# Review of nanobody substitutions against a bacterial phosphohistidine phosphatase

The target is a bacterial phosphohistidine phosphatase, an enzyme that removes phosphate from phosphorylated histidine.

Target sequence: MKTLTVVRHAKSSWNTDDNDHDRPLNKRGLNAASKVGAEIMRRGLIPDRIISSTAVRAATTAKLIANEISYDLSIIEYISELYLADISDYEKVISNTEEISGIENLMVVSHNPGSHELCHYLVNDCDIEDFITCAVASINLEIEFWGEINQGVGKLADFFTPHDL

The binding site is a helix face and its neighboring loops, and the binder is a nanobody (VHH). All structures and outcomes here are computed predictions, with no experimental check.

Starting nanobody: EVQLVESGGGVVQPGGSLRLSCAASGFTVSDYDMSWVRQAPGKGPEWVSSIFSFGGLTLYADSVKGRFTISRDNSKNTLYLQMNSLRPEDTALYYCARDNVRFPGSYYDVSSQGTLVTVSS

The predicted pose of the binder on its target:
Amino acid sequence: MKTLTVVRHAKSSWNTDDNDHDRPLNKRGLNAASKVGAEIMRRGLIPDRIISSTAVRAATTAKLIANEISYDLSIIEYISELYLADISDYEKVISNTEEISGIENLMVVSHNPGSHELCHYLVNDCDIEDFITCAVASINLEIEFWGEINQGVGKLADFFTPHDL
Amino acid sequence: EVQLVESGGGVVQPGGSLRLSCAASGFTVSDYDMSWVRQAPGKGPEWVSSIFSFGGLTLYADSVKGRFTISRDNSKNTLYLQMNSLRPEDTALYYCARDNVRFPGSYYDVSSQGTLVTVSS
């Protein structure tokens, strides 16, 4: 059994001249990401590997979470295919997870609508209504190998948002 | 040319303080997340502290929280690490690094050579 934790990046700013890829988190987003990281630690949702979109808002969310869970920031993997990823992109990236690394718990930090759609793709009759910024979904995958990731192989184990904190 | 040059290392007694400096050239330090990393003899690299480009948010490894302070002076294009209440386990080669979030495939795309900090009586 594998576990996938899906995280949507925290709230970002449009008050800068940055292009979309480089838009930063706003102050509320910085605070929310740290609180969500602390809650991930409290719930014991510690990943073996964190992968993130290269977008500044996703990378910053990943770093803030990693700091709260005492995960080494230097080994976060930034993957350009996760930037505004769709289901096909997620499957490709996740299925490439090396089995010899012993990764059983994978966290992916990326964007909507892809994060919302991924959860509903993996979990049949998924009841997540709003995958708001910095929402976290923990999904237990009924697979032995990451390459088996497919529609309906998951069960929702946990879900929370910054509003629950 | 993009370059980071650090200074300020030395020998200090336990409980003492040092301030490390890291001067950047070829880029603006405030445009990037910047980090301090240390490597103790016979060990792998250990992340120490970071300062974010946006908002100046600072992060610290648990082992240094409350004792170390990261900062930057944008007018001098320089990153700092103030190290207080030093312990023998802080003995390491310290270097500064630029976060490569904007250039995927590597965590740090530029680092300094390192300055040795030795904490011993």

Residues are numbered sequentially along each chain, without an antibody numbering scheme. The target helix presents Ala59, Thr60, Lys63, Leu64 and Asn67, bordered by loop residues such as Pro24, Thr54, Ser70 and Leu73 and by Tyr78 on a strand. In the starting model, binder Asp33 and Asp99 form salt bridges with target Lys63, while aromatic and aliphatic side chains cover the surrounding surface. Each candidate is made from the running best and compared with it.

Candidate 1. Asparagine in place of binder Asp33, in CDR1, is predicted to be deleterious. The aspartate pairs with target Lys63, whereas the variant cannot be placed reliably on the target. Asparagine has nearly the same shape but no charge, which suggests that the charge matters. The starting design remains the running best.

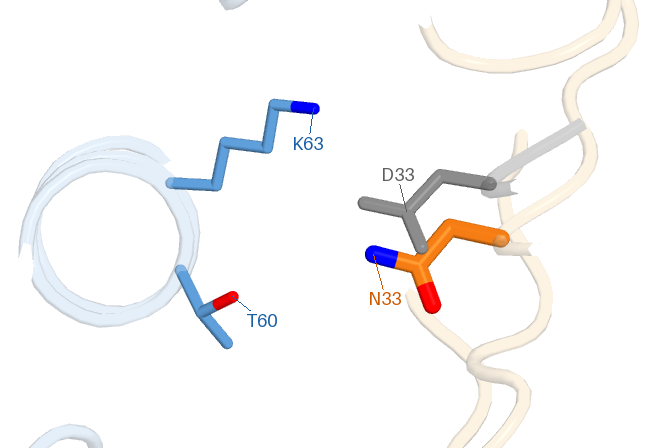
Asparagine in place of Asp33 near target Thr60 and Lys63, with the old side chain gray, the new one orange and target residues blue. These views use one predicted model apiece and draw its polar contacts as dashes; the description keeps to bonds found in a majority of the models.

Candidate 2. With leucine in place of Phe52, in CDR2, predicted binding is stronger. Phenylalanine lies against target Thr60, Lys63 and Leu64, which leucine only grazes. Lighter contact does not itself explain the gain, though a smaller side chain may let its neighbors settle better on the helix. Leu52 is carried forward.

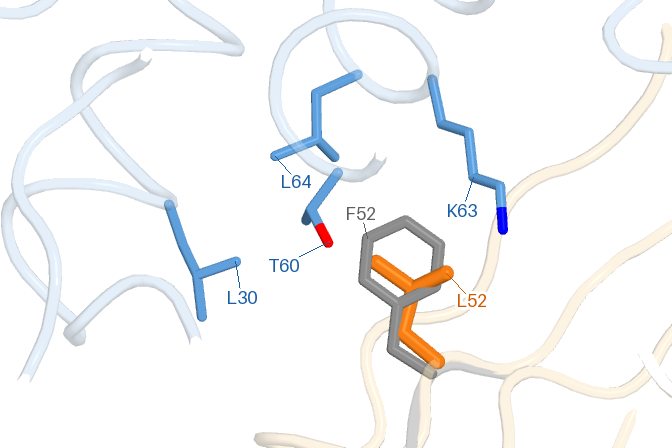
Leucine in place of Phe52, with target Leu30, Thr60, Lys63 and Leu64.

Candidate 3. Histidine in place of Phe54 in CDR2, together with proline in place of Tyr107 in CDR3, is computed to be favorable. In the running best, Phe54 rests on target Pro24 and Leu30, and histidine keeps only Pro24. Tyr107 lies along target Ile76, Glu77 and Tyr78 and hydrogen-bonds to the backbone there, while proline just brushes target Ser74. Elsewhere, binder Arg102 gains a hydrogen bond to target His21. Neither substitution can be credited alone, and both enter the running best.

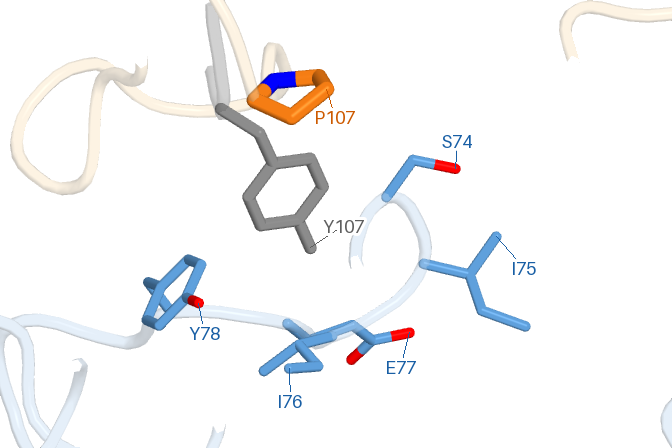
Proline in place of Tyr107, with target Ser74, Ile75, Ile76, Glu77 and Tyr78.

Candidate 4. Leucine in place of Arg102, in CDR3, is predicted to stabilize the complex. Arginine contacts and hydrogen-bonds to target His21 and forms a salt bridge with target Asp22. Leucine instead fits against target His21 and Thr54, and binder Val101 loses contact with target Ala59. Compact nonpolar packing may be worth more here than polar bonds that must compete with water. Leu102 is kept.

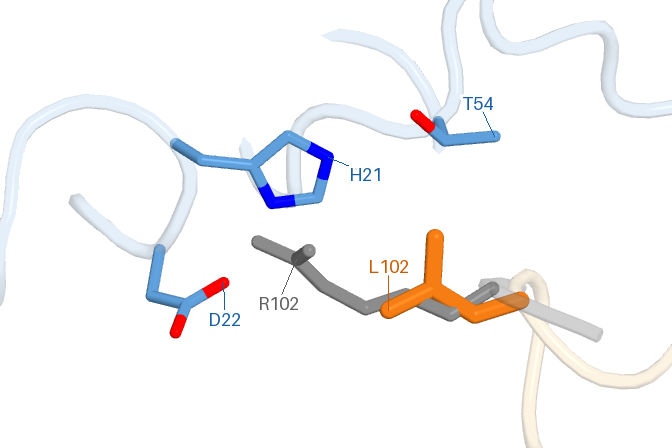
Leucine in place of Arg102, with target His21, Asp22 and Thr54.

Candidate 5. Valine in place of Phe103, the next CDR3 residue, is predicted to be neutral. Neither side chain makes lasting contact with the target, which probably accounts for the tolerance, although binder Leu102 loses its contact with target His21. The running best keeps Phe103.

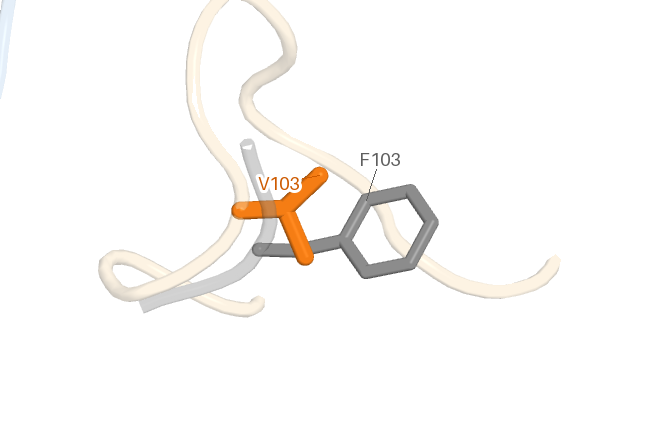
Valine in place of Phe103, with no target residue near enough to be drawn.

Candidate 6. Phenylalanine in place of Leu57, in CDR2, leaves predicted binding about the same. Both side chains lie against target Leu30 and Leu64, so the ring appears to add little. Binder Leu59 gains contact with target Leu73, while binder Tyr108 loses contact with target Ser74. The substitution is not carried forward.

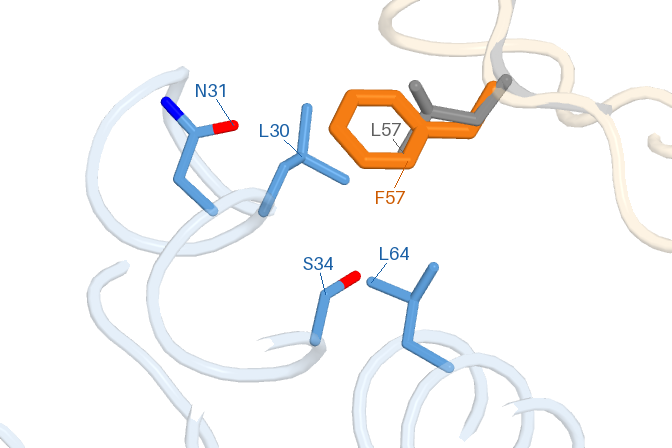
Phenylalanine in place of Leu57, with target Leu30, Asn31, Ser34 and Leu64.

Candidate 7. For tyrosine in place of Leu102, the predicted effect is negative. Tyrosine still meets target His21 and adds a hydrogen bond to it, but gives up leucine's contact with target Thr54. As with arginine, a polar bond to the histidine seems not to make up for a poorer fit. Leu102 stays.

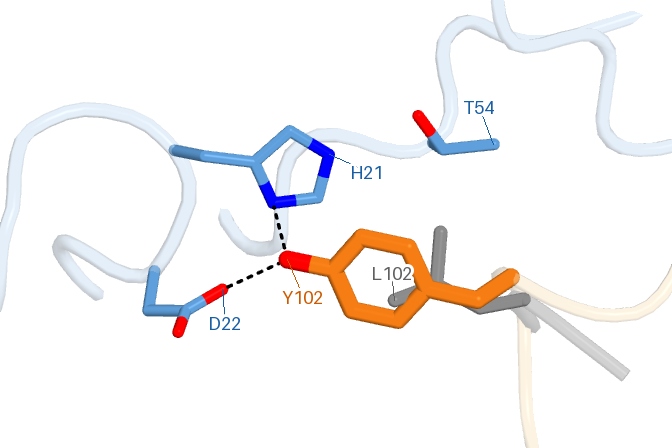
Tyrosine in place of Leu102, with target His21, Asp22 and Thr54.

Candidate 8. Glutamate in place of Gly55, in CDR2, is computed to be neutral. Glycine hardly reaches target Leu30, whereas glutamate rests against it. Binder Leu57 meanwhile loses contact with target Leu64, so the changes may offset each other. The running best retains Gly55.

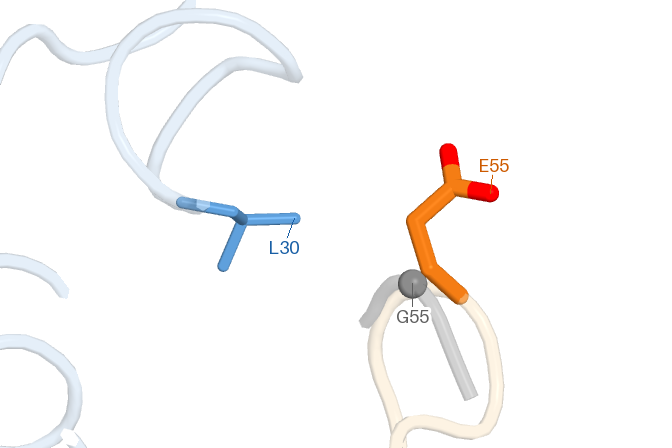
Glutamate in place of Gly55, beside target Leu30.

Candidate 9. Tryptophan in place of Asp99, in CDR3, is predicted to be strongly deleterious. The salt bridge to target Lys63 gives way to packing against that lysine and target Leu73, which binder Leu59 now also touches. The added nonpolar contact apparently cannot repay the cost of covering a lysine while removing its charged partner. Asp99 is retained.

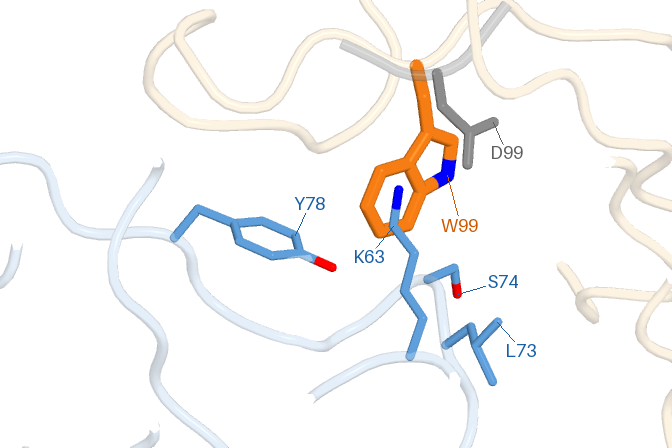
Tryptophan in place of Asp99, with target Lys63, Leu73, Ser74 and Tyr78.

Candidate 10. With valine in place of Leu59, on the strand following CDR2, predicted binding is much weaker. Leucine spans Lys63, Leu64 and Asn67 on the target helix, but valine reaches only Asn67. Binder Tyr108 also loses contact with target Ser74. Valine is probably too short to cover this patch, and Leu59 stays.

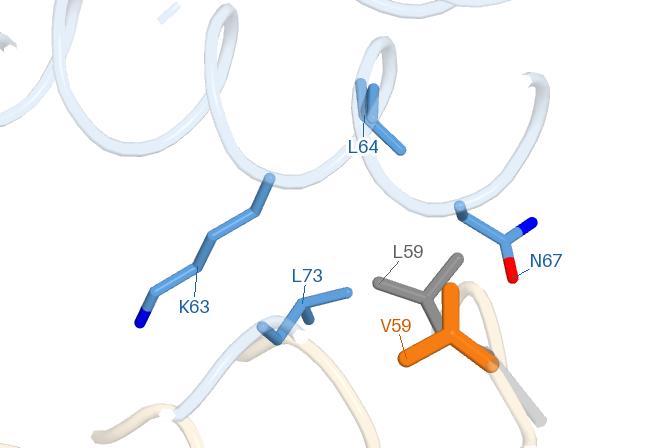
Valine in place of Leu59, with target Lys63, Leu64, Asn67 and Leu73.

Candidate 11. Isoleucine in place of Leu102 is computed to be unfavorable. Where leucine sits against target His21 and Thr54, its isomer holds no consistent contact, and binder Leu57 also parts from target Leu64. Because isoleucine branches closer to the backbone, the result points to a need for shape as well as hydrophobicity. The running best is unchanged.

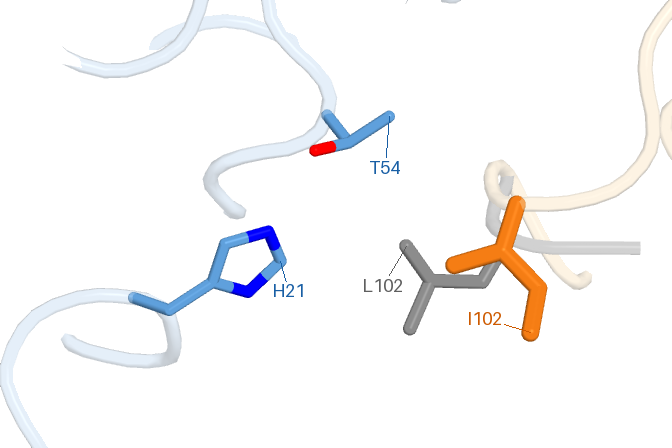
Isoleucine in place of Leu102, with target His21 and Thr54.

Candidate 12. Tyrosine in place of Asp99 is predicted to destabilize the complex greatly. The ring lies against target Lys63 but cannot replace the salt bridge. Binder Leu57 loses contact with target Leu64, and the backbone of binder Tyr60 loses its hydrogen bond to target Asn67. As with tryptophan, lost charge and added bulk may both contribute. Asp99 again stays.

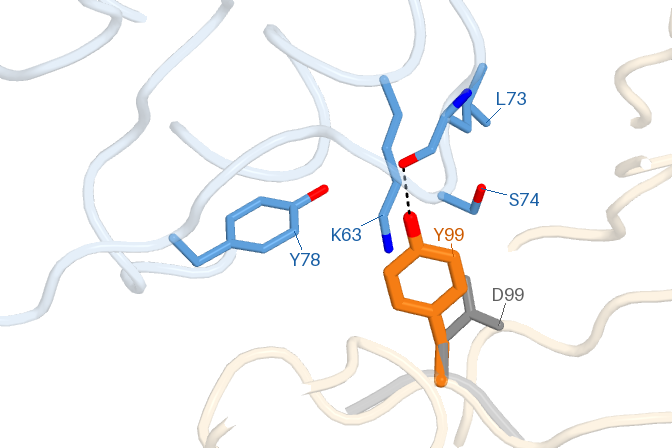
Tyrosine in place of Asp99, with target Lys63, Leu73, Ser74 and Tyr78.

Candidate 13. The predicted effect of tyrosine in place of Leu59 is strongly negative. Leucine fits against target Lys63, Leu64 and Asn67, but the variant has no dependable binding arrangement from which to read contacts. Taken with the valine result, this suggests a space closely matched to leucine, which is kept.

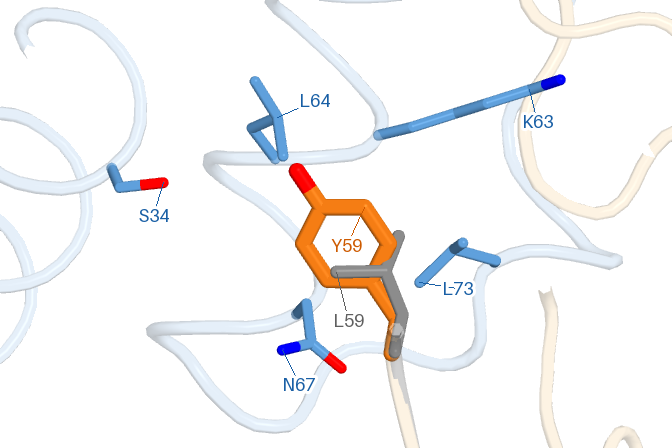
Tyrosine in place of Leu59, laid onto the earlier design's pose, with target Ser34, Lys63, Leu64, Asn67 and Leu73.

Candidate 14. Phenylalanine in place of Leu102 makes predicted binding weaker. It touches target His21 and Thr54 just as leucine does, and binder His54 gains a hydrogen bond to the backbone of target Leu25. These contacts do not explain the decline. The running best keeps Leu102.

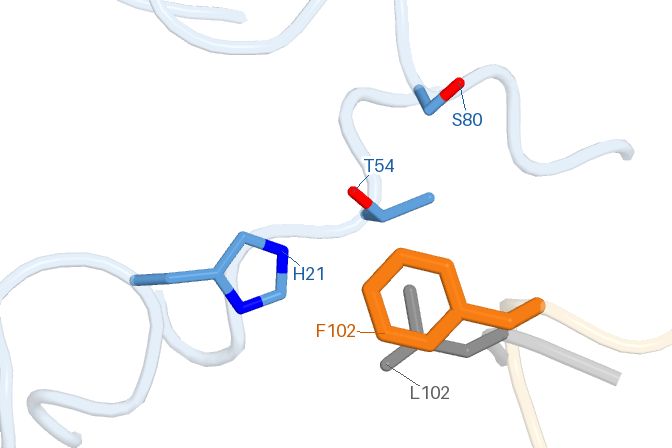
Phenylalanine in place of Leu102, with target His21, Thr54 and Ser80.

Candidate 15. Glutamate in place of Asp33 is computed to be highly unfavorable. It preserves the charge that aspartate offers target Lys63, yet the variant's placement on the target is uncertain. Together with the asparagine result, this implies that the position needs both a negative charge and a short reach. Asp33 remains.

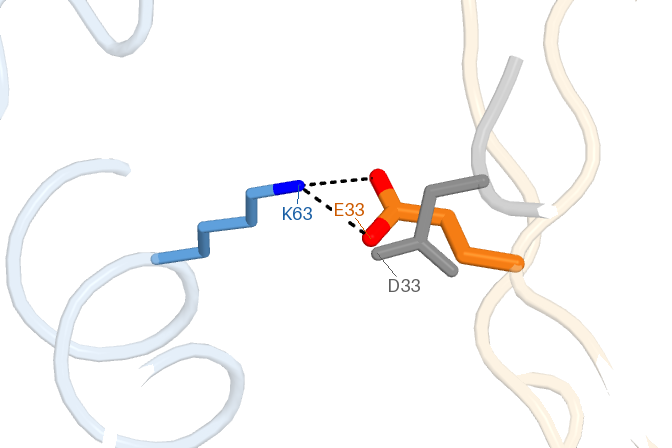
Glutamate in place of Asp33, beside target Lys63.

Candidate 16. Valine in place of Leu57 is predicted to be beneficial. Valine keeps the contact with target Leu30 and gives up target Leu64, while binder Tyr108 loses contact with target Ser74. The contacts alone do not account for the gain, though valine may suit the local backbone better. Val57 joins the running best.

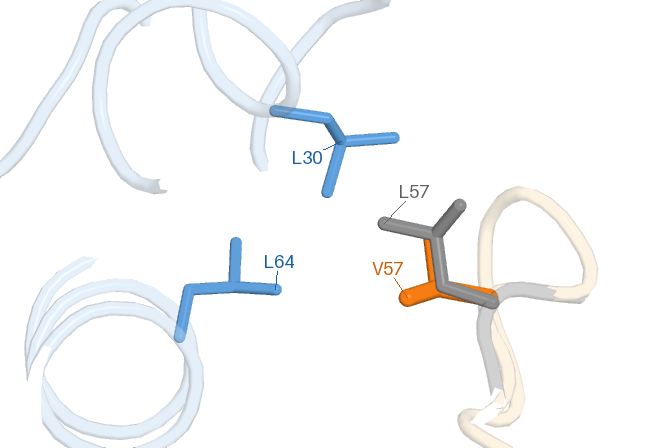
Valine in place of Leu57, with target Leu30 and Leu64.

Candidate 16 is the best design overall, with predicted binding far stronger than that of the start and a confidently modelled interface. It differs from the start by Leu52, His54, Val57, Leu102 and Pro107.

Final nanobody: EVQLVESGGGVVQPGGSLRLSCAASGFTVSDYDMSWVRQAPGKGPEWVSSILSHGGVTLYADSVKGRFTISRDNSKNTLYLQMNSLRPEDTALYYCARDNVLFPGSPYDVSSQGTLVTVSS

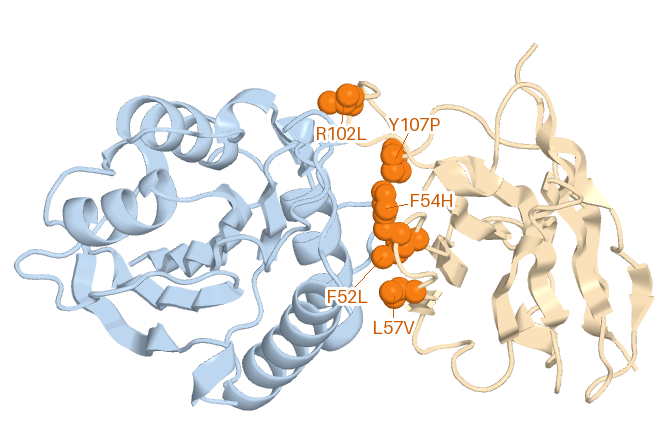
The whole final complex, with the target pale blue, the binder pale orange and the side chains that differ from the start as orange spheres.

Against this target, the predictions favor short acidic side chains at binder positions 33 and 99, paired with target Lys63, and leucine at binder position 59, lying across the same helix. At binder position 102, facing target His21 and Thr54, they prefer leucine to arginine, isoleucine, phenylalanine and tyrosine. The final interface also includes binder Trp47 on target Leu73, binder Asp62 hydrogen-bonded to target Ser70, and binder Val101 on target Thr54 and Tyr78, although no candidate varies these positions.

Around that core, the predictions favor modest aliphatic side chains, leucine at binder position 52 and valine at 57, with His54 and Pro107 supported only as a pair. They show no benefit from glutamate at 55, phenylalanine at 57 or valine at 103. They argue against neutralizing or lengthening Asp33, trading Asp99 for an aromatic ring, and making Leu59 shorter or bulkier.